The target is an ArsR family transcriptional regulator from Nitrososphaerota.

Target sequence: MSANHGQLVFTRFNHTEIAILTLLVKKSLHVRALRRELADNGAVSKHLKHLEELDLIKREKIKGRIINILTPKGRQVAKTFKILVV

Starting nanobody, numbered sequentially along the chain like the target: QVQLVESGGGLAQAGGSLRLSCAASGRTDSIDVSAWFRQPPGKEREFVAAGFWRWGLIYYADSVKGRFTISRDNAKNTVYLQMNSLKPEDTAVYYCAAVELSDDPDGPPKLYWGQGTQVTVSS

Modelled complex:
């Protein structure tokens, strides 16, 4: 039991995933807008799925579009990273 | 309030290893996130690694991914950075940081810094 780590997740974040979270702090966005903003547009959907699995975003269908929205956890993570980078 | 003291820096050969420690004291139960930064000579401080302990998440800068590992020993209130496969470009002053998140989800995090420890990697 003494070897119980708080680290259950290996390196899951890359710069694209942090960039996604940072963009979503300003405004909830659909995947097309995220692809436009990011250089790594081939993997955006995979990153969004991963962020959703981590409960950092939720995806909601609004007027026929899937909108990516930060969860409270995701907002804290994104704001924390933004403070650490600056 | 939280105080952080880094140790374990020094000289290493390229390809070698070092283990940095960041001992925390004070209100250590308020630490939600730990991070390592580094400042190479003549350059801006840059992010290295973070542990979001509350949520079990770890993030690494691309430049250190697969070579560096962040971990924490809660019993000792100490965070580690295991640095393997060291390169001359890893030469920097390494800083530990601790983050206390606000109870208000929209409130700003509170950030604490250590004094830094020098790592020098020779060719």
């Amino acid at each position: 039991m003494s070897a119980n780590h708080g680290q259950l997740v290996f390196t899951r974040f890359n710069h694209t995933e942090i960039a996604i979270l940072t963009l979503l702090v300003k405004k909830s966005l659909h995947v097309r807008a995220l692809r436009r903003e990011l250089a790594d547009n081939g993997a955006v959907s995979k990153h969004l799925k991963h962020l959703e699995e981590l409960d950092l975003i939720k995806r909601e269908k609004i007027k026929g579009r899937i909108i990516n929205i930060l969860t409270p956890k995701g907002r804290q993570v994104a704001k924390t990273f933004k403070i650490l980078v600056v | 309030q939280v105080q952080l003291v880094e140790s374990g820096g020094g000289l290493a050969q390229a390809g070698g290893s070092l283990r940095l420690s960041c001992a925390a004291s004070g209100r250590t139960d308020s630490i939600d996130v730990s991070a390592w930064f580094r400042q190479p000579p003549g350059k801006e401080r840059e992010f290295v690694a973070a542990g979001f302990w509350r949520w079990g998440l770890i993030y690494y800068a691309d430049s250190v991914k697969g070579r560096f590992t962040i971990s924490r020993d809660n019993a000792k209130n100490t965070v580690y950075l295991q640095m393997n496969s060291l390169k001359p470009e890893d030469t920097a002053v390494y800083y530990c940081a601790a983050v206390e998140l606000s109870d208000d989800p929209d409130g700003p995090p509170k950030l604490y810094w250590g004094q830094g420890t020098q790592v020098t990697v020779s060719s």

All structures and binding changes described here were predicted by computation, and none was measured in the lab.

The first trial made the binder mutations L57A/I58L/L101F. In CDR2, L57 had rested against target F13, L54 and L56, and I58 had only grazed target residues F10 to F13. In CDR3, L101 had skimmed target Q76 and T80. The predicted interface was much more stable, and this design became the baseline.

A57 kept only target F13, but L58 met target F10 and formed backbone hydrogen bonds with T11 and F13. F101 lay against target K73, Q76 and V77. Backbone pairing and a broader CDR3 contact may both have helped, though no single mutation could be credited.

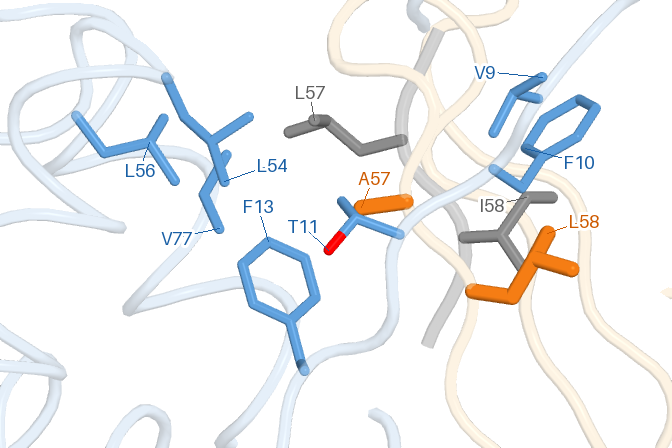
Binder I58L and L57A near target F10, T11, F13 and L54, with old side chains gray, new ones orange and target residues blue. Throughout, dashed lines are the polar contacts of just the one model drawn; the text follows the consensus of the predictions, so the two can differ.

The second trial made F52Y in CDR2, where the phenylalanine had sat among target F13, V77, T80 and F81. The predicted effect on binding was strongly unfavorable.

Y52 kept those neighbors and added a hydrogen bond to target T80, while binder V33 lost T80 and binder Y59 lost target F81. A hydroxyl probably fitted poorly in this largely nonpolar site, even with a partner.

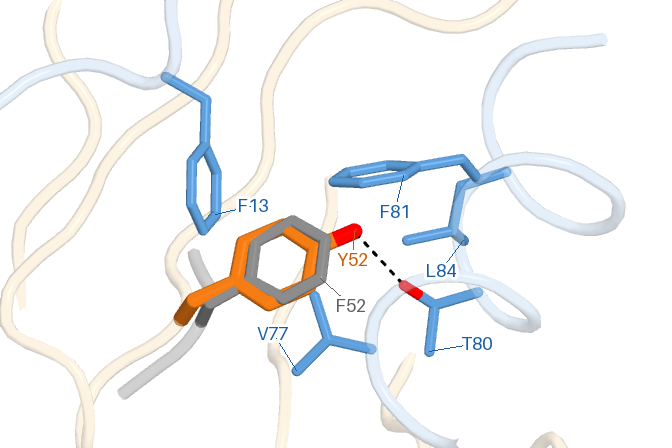
Binder F52Y with target F13, V77, T80 and F81.

The third trial combined V33P/F101M/P109M. V33, in CDR1, had touched target T80, F101 had covered target K73, Q76 and V77, and CDR3 residue P109 had met target K79 and I83. Predicted affinity turned out far lower.

The complex could not be modelled with confidence, so no new contacts could be read. Moving prolines into and out of loops may have disturbed their shapes.

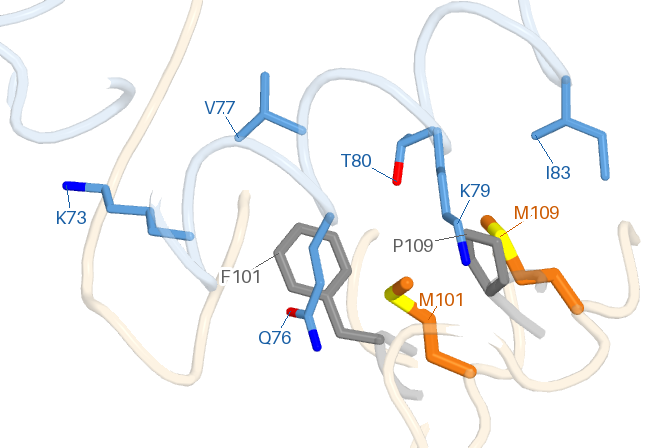
Binder P109M and F101M with target K73, Q76, V77, K79 and I83.

The fourth trial made V99I/F101H in CDR3, changing the valine beside target T80 and the ring over target K73, Q76 and V77. The computed result was a loss relative to the baseline.

I99 touched target L84 instead. H101 kept Q76 and hydrogen-bonded to T80, but left K73 and V77. The new polar bond may not have repaid the lost packing.

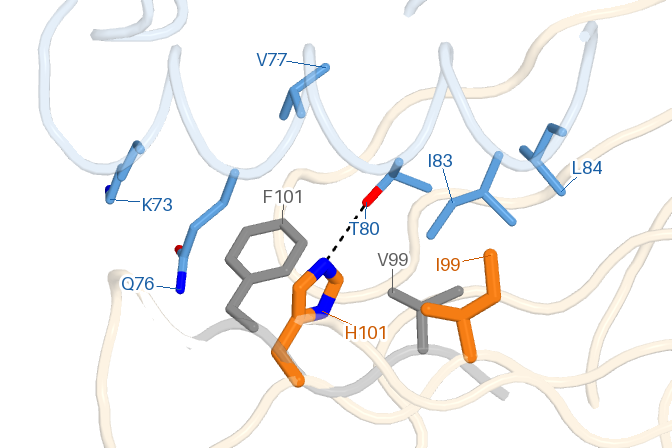
Binder F101H and V99I with target Q76, V77, T80 and L84.

The fifth trial made G56L in CDR2. The glycine had offered only a backbone hydrogen bond to target T11. The modelled interface was more stable, and the mutation joined the baseline.

Binder L56 preserved that bond and reached target L8 and F10. As the only change, it could take the credit, probably for covering nonpolar surface that glycine had left open.

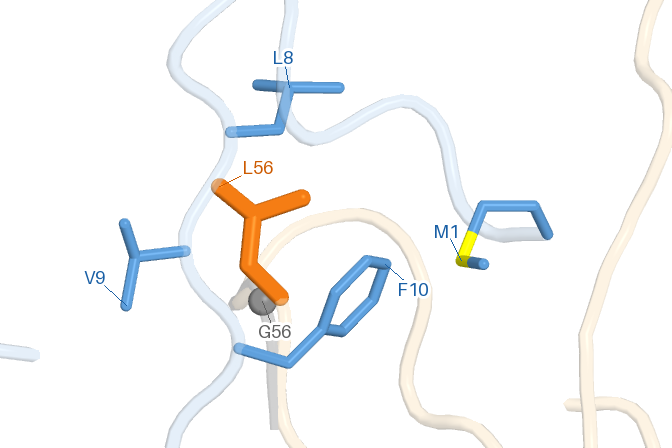
Binder G56L with target M1, L8, V9 and F10.

The sixth trial made W53R/F101M/L111P. W53, in CDR2, had leaned on target F10, F101 on target K73, Q76 and V77, and L111 had just brushed target I83. The expected effect on binding was very unfavorable.

The nanobody adopted a different pose. R53 had no consistent partner, M101 kept only target Q76, and P111 met target I83. Removing two aromatic contacts may have unseated the original arrangement.

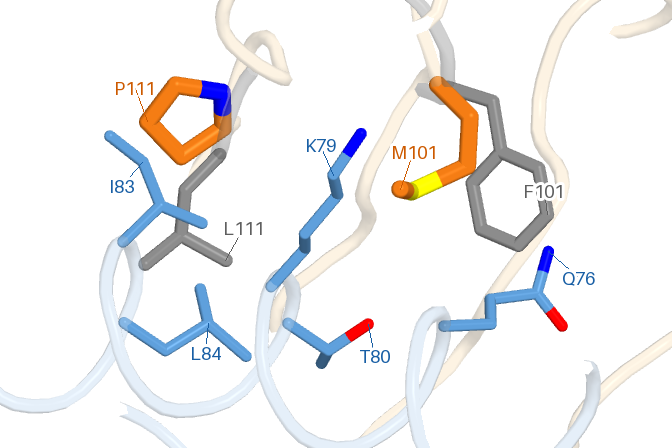
Binder F101M and L111P near target Q76, T80 and I83, with the old binder laid onto the new pose.

The seventh trial made L56F/F101L/P105V. Binder L56 had covered target L8 and F10, and F101 still spanned target K73, Q76 and V77. P105, in CDR3, had touched target P72 and R75, with a backbone hydrogen bond to Q76. Predicted affinity fell sharply.

F56 reproduced the leucine's contacts, but L101 kept only target Q76 and V105 only P72. The backbones at binder 104 and 105 both lost their bonds to Q76, suggesting that CDR3 had loosened.

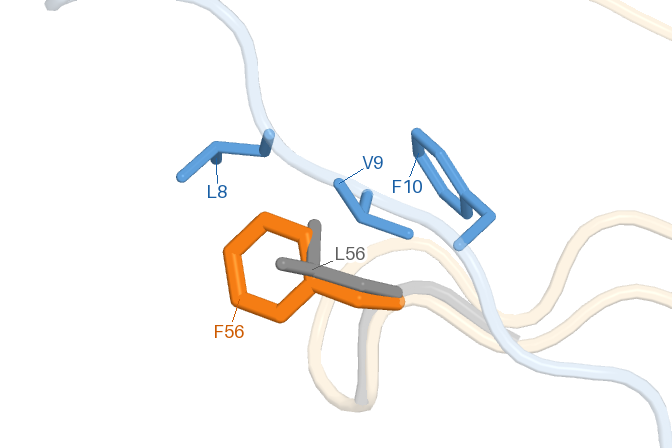
Binder L56F with target L8, V9 and F10.

The eighth trial made W55L/D104H. W55, in CDR2, had contacted target L54, L56, K73 and V77 and hydrogen-bonded to the L54 backbone. D104, in CDR3, had bonded through its backbone to target Q76. The prediction was a gain over the baseline, and both mutations were carried forward.

L55 settled against target F13, L56 and K73, while H104 kept the backbone bond. Binder R54 was also no longer close to the like-charged target K73. A better fit or reduced repulsion might explain the gain, but the two mutations were not separated.

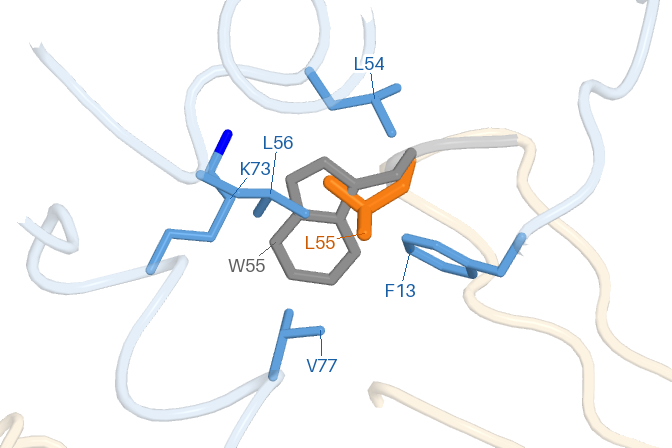
Binder W55L with target F13, L54, L56, K73 and V77.

The ninth trial made Y59I/S102R/H104N. Y59, in CDR2, had contacted target F13, N14, H15, I18 and F81, with a hydrogen bond to H15. The S102 and H104 backbones had bonded to target Q76. The modelled interface was far less stable.

I59 gave up target N14 and H15. R102 kept its bond, but N104 had no lasting contact, and binder D106 lost a salt bridge with target R75. Weakening polar contacts in both loops probably contributed.

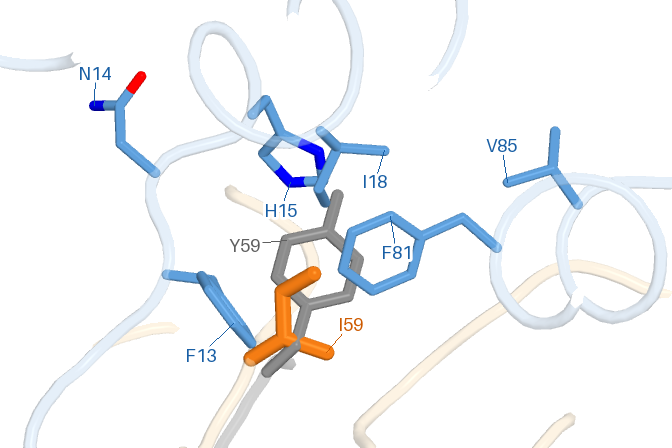
Binder Y59I with target F13, N14, H15, I18 and F81.

The tenth trial made L55F/L56Y/P109E. Binder L55 had touched target F13, L56 and K73, binder L56 had lain against target M1, L8 and F10, and P109 against target K79 and I83. The computed effect on binding was strongly unfavorable.

F55 exchanged target F13 for V77, Y56 lost target M1, and E109 added a hydrogen bond to target T80. The rings may have fitted CDR2's sites less well than leucines, although the glutamate could also have been responsible.

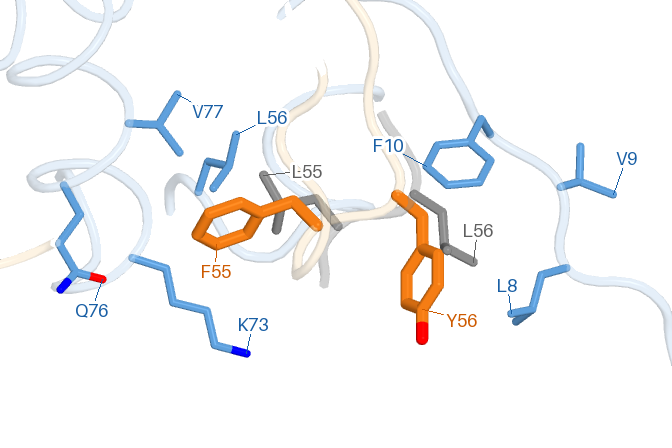
Binder L55F and L56Y with target L8, F10, L56, K73 and V77.

The eleventh trial made L55F/L56G/A57G, replacing the same two leucines and the alanine beside target F13. Expected affinity was much lower.

F55 touched target F13, L54, L56 and V77. G56 retained only its backbone bond to target T11, and G57 scarcely reached the target. This undid the fifth trial's mutation, and consecutive glycines probably made the loop more flexible too.

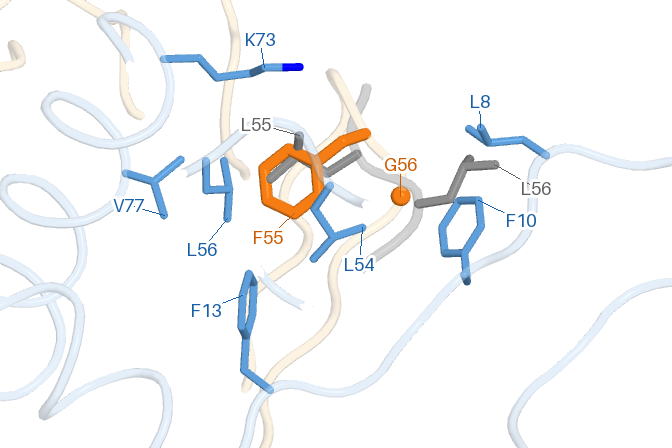
Binder L55F and L56G with target L8, F10, F13, L54 and L56.

The twelfth trial made A57Q/F101Q. A57 had touched target F13, and F101 at this stage lay on target Q76 and V77. The predicted result was a large loss against the baseline.

Q57 contacted target F13 and L54 and hydrogen-bonded to T11, while Q101 traded its packing for a hydrogen bond to target T80. Binder L55 lost target F13, perhaps crowded by Q57. New hydrogen bonds again seemed a poor substitute for nonpolar fit.

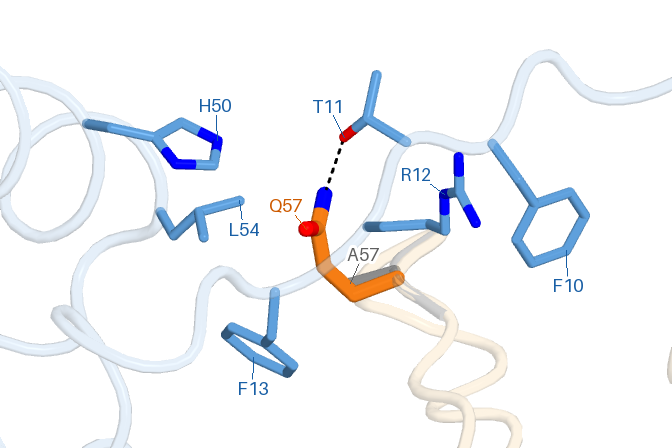
Binder A57Q with target T11, F13 and L54.

The thirteenth trial made L55F/L56G/V99L, altering the CDR2 leucines, with their contacts to target F13 and F10 among others, and the valine beside target T80. The computed interface was much less stable.

F55 met target F13, K73 and V77, and L99 added target I83. G56 again left target M1, L8 and F10 uncovered, a likely cost, and binder H104 lost its bond to target Q76.

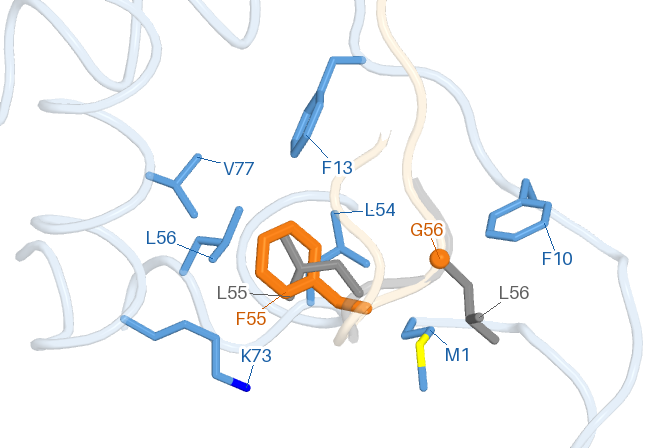
Binder L55F and L56G with target M1, F10, F13, K73 and V77.

The fourteenth trial made F52L/L55P. F52 had sat among target F13, V77, T80 and F81, and L55 against target F13, L56 and K73. The predicted effect on binding was unfavorable.

L52 lost target T80 and F81, and P55 touched only target L54. Binder L56 also lost its backbone bond to target T11. The smaller residue may have underfilled its site while proline reshaped the loop.

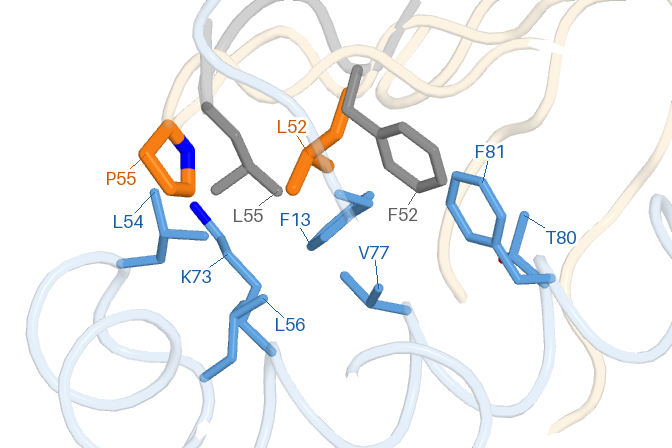
Binder F52L and L55P with target F13, L54, V77, T80 and F81.

The fifteenth trial made L55Y alone, replacing the leucine against target F13, L56 and K73. Modelled affinity turned out far lower.

Y55 kept target L56 and K73 but exchanged F13 for V77. The site apparently preferred a compact nonpolar side chain to this ring, in keeping with the tryptophan and phenylalanine variants. Losing F13 was not a general explanation, since F55 had sometimes kept it.

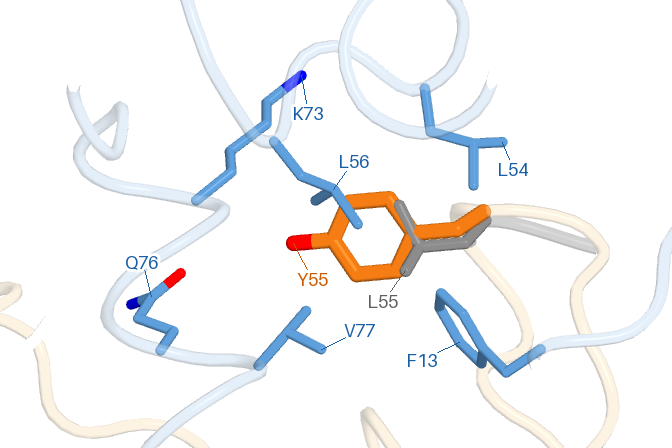
Binder L55Y with target F13, L56, K73 and V77.

The sixteenth trial made L55S/D106V, changing that same leucine and the CDR3 aspartate paired with target R75. The prediction was a large loss relative to the baseline.

S55 only brushed target L54, L56, K73 and V77, and V106 hardly reached target Q76 and K79. Both the lost packing and the lost salt bridge probably mattered.

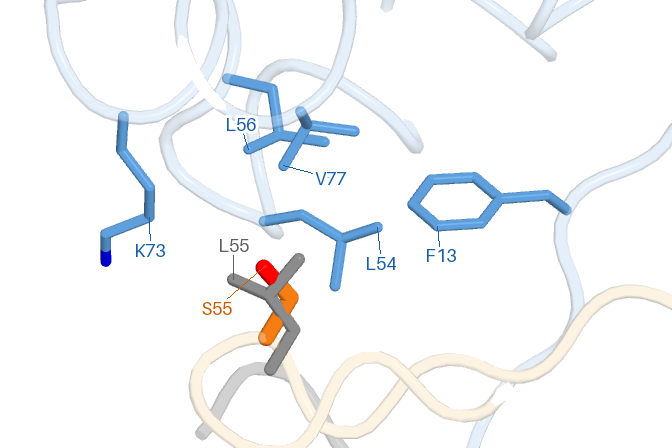
Binder L55S with target F13, L54, L56, K73 and V77.

The best design came from the eighth trial and carried W55L/G56L/L57A/I58L/L101F/D104H. Its interface was modelled confidently, and its predicted binding was far better than that of the starting nanobody.

Final sequence: QVQLVESGGGLAQAGGSLRLSCAASGRTDSIDVSAWFRQPPGKEREFVAAGFWRLLALYYADSVKGRFTISRDNAKNTVYLQMNSLKPEDTAVYYCAAVEFSDHPDGPPKLYWGQGTQVTVSS

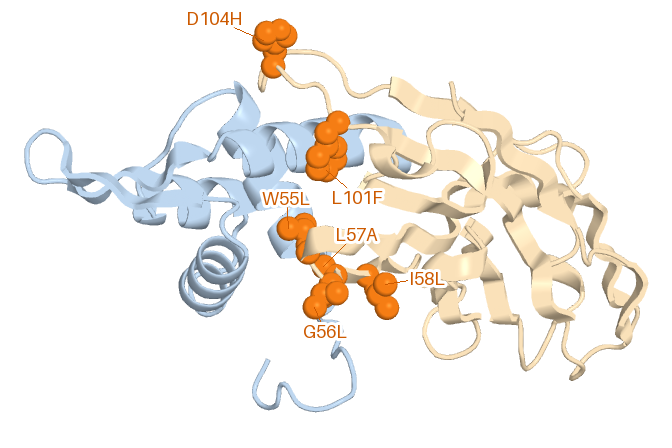
The whole final complex, with the target pale blue, the binder pale orange and side chains that differ from the start as orange spheres.

Against this target, the predictions favored a CDR2 that paired its backbone with target T11 and F13 and covered the surrounding nonpolar surface. The clearest preferences were phenylalanine at binder 52, among target F13, V77, T80 and F81, and leucines at binder 55 and 56, facing target F13 and F10 respectively. Grouped mutations also supported W53, a small A57, L58, and Y59 reaching target H15.

In CDR3, the predictions favored F101 over target Q76 and V77, backbone bonds to Q76, the D106 salt bridge with target R75, and retained prolines at binder 105 and 109, though none of these was tested alone. Binder framework residues F37 and F47, never varied, covered target L84.

The predictions disfavored tyrosine at binder 52 or 55 and glycine at binder 56. Less directly, they argued against other aromatic rings or very small residues at binder 55, and against giving up nonpolar packing for a hydrogen bond to target T80.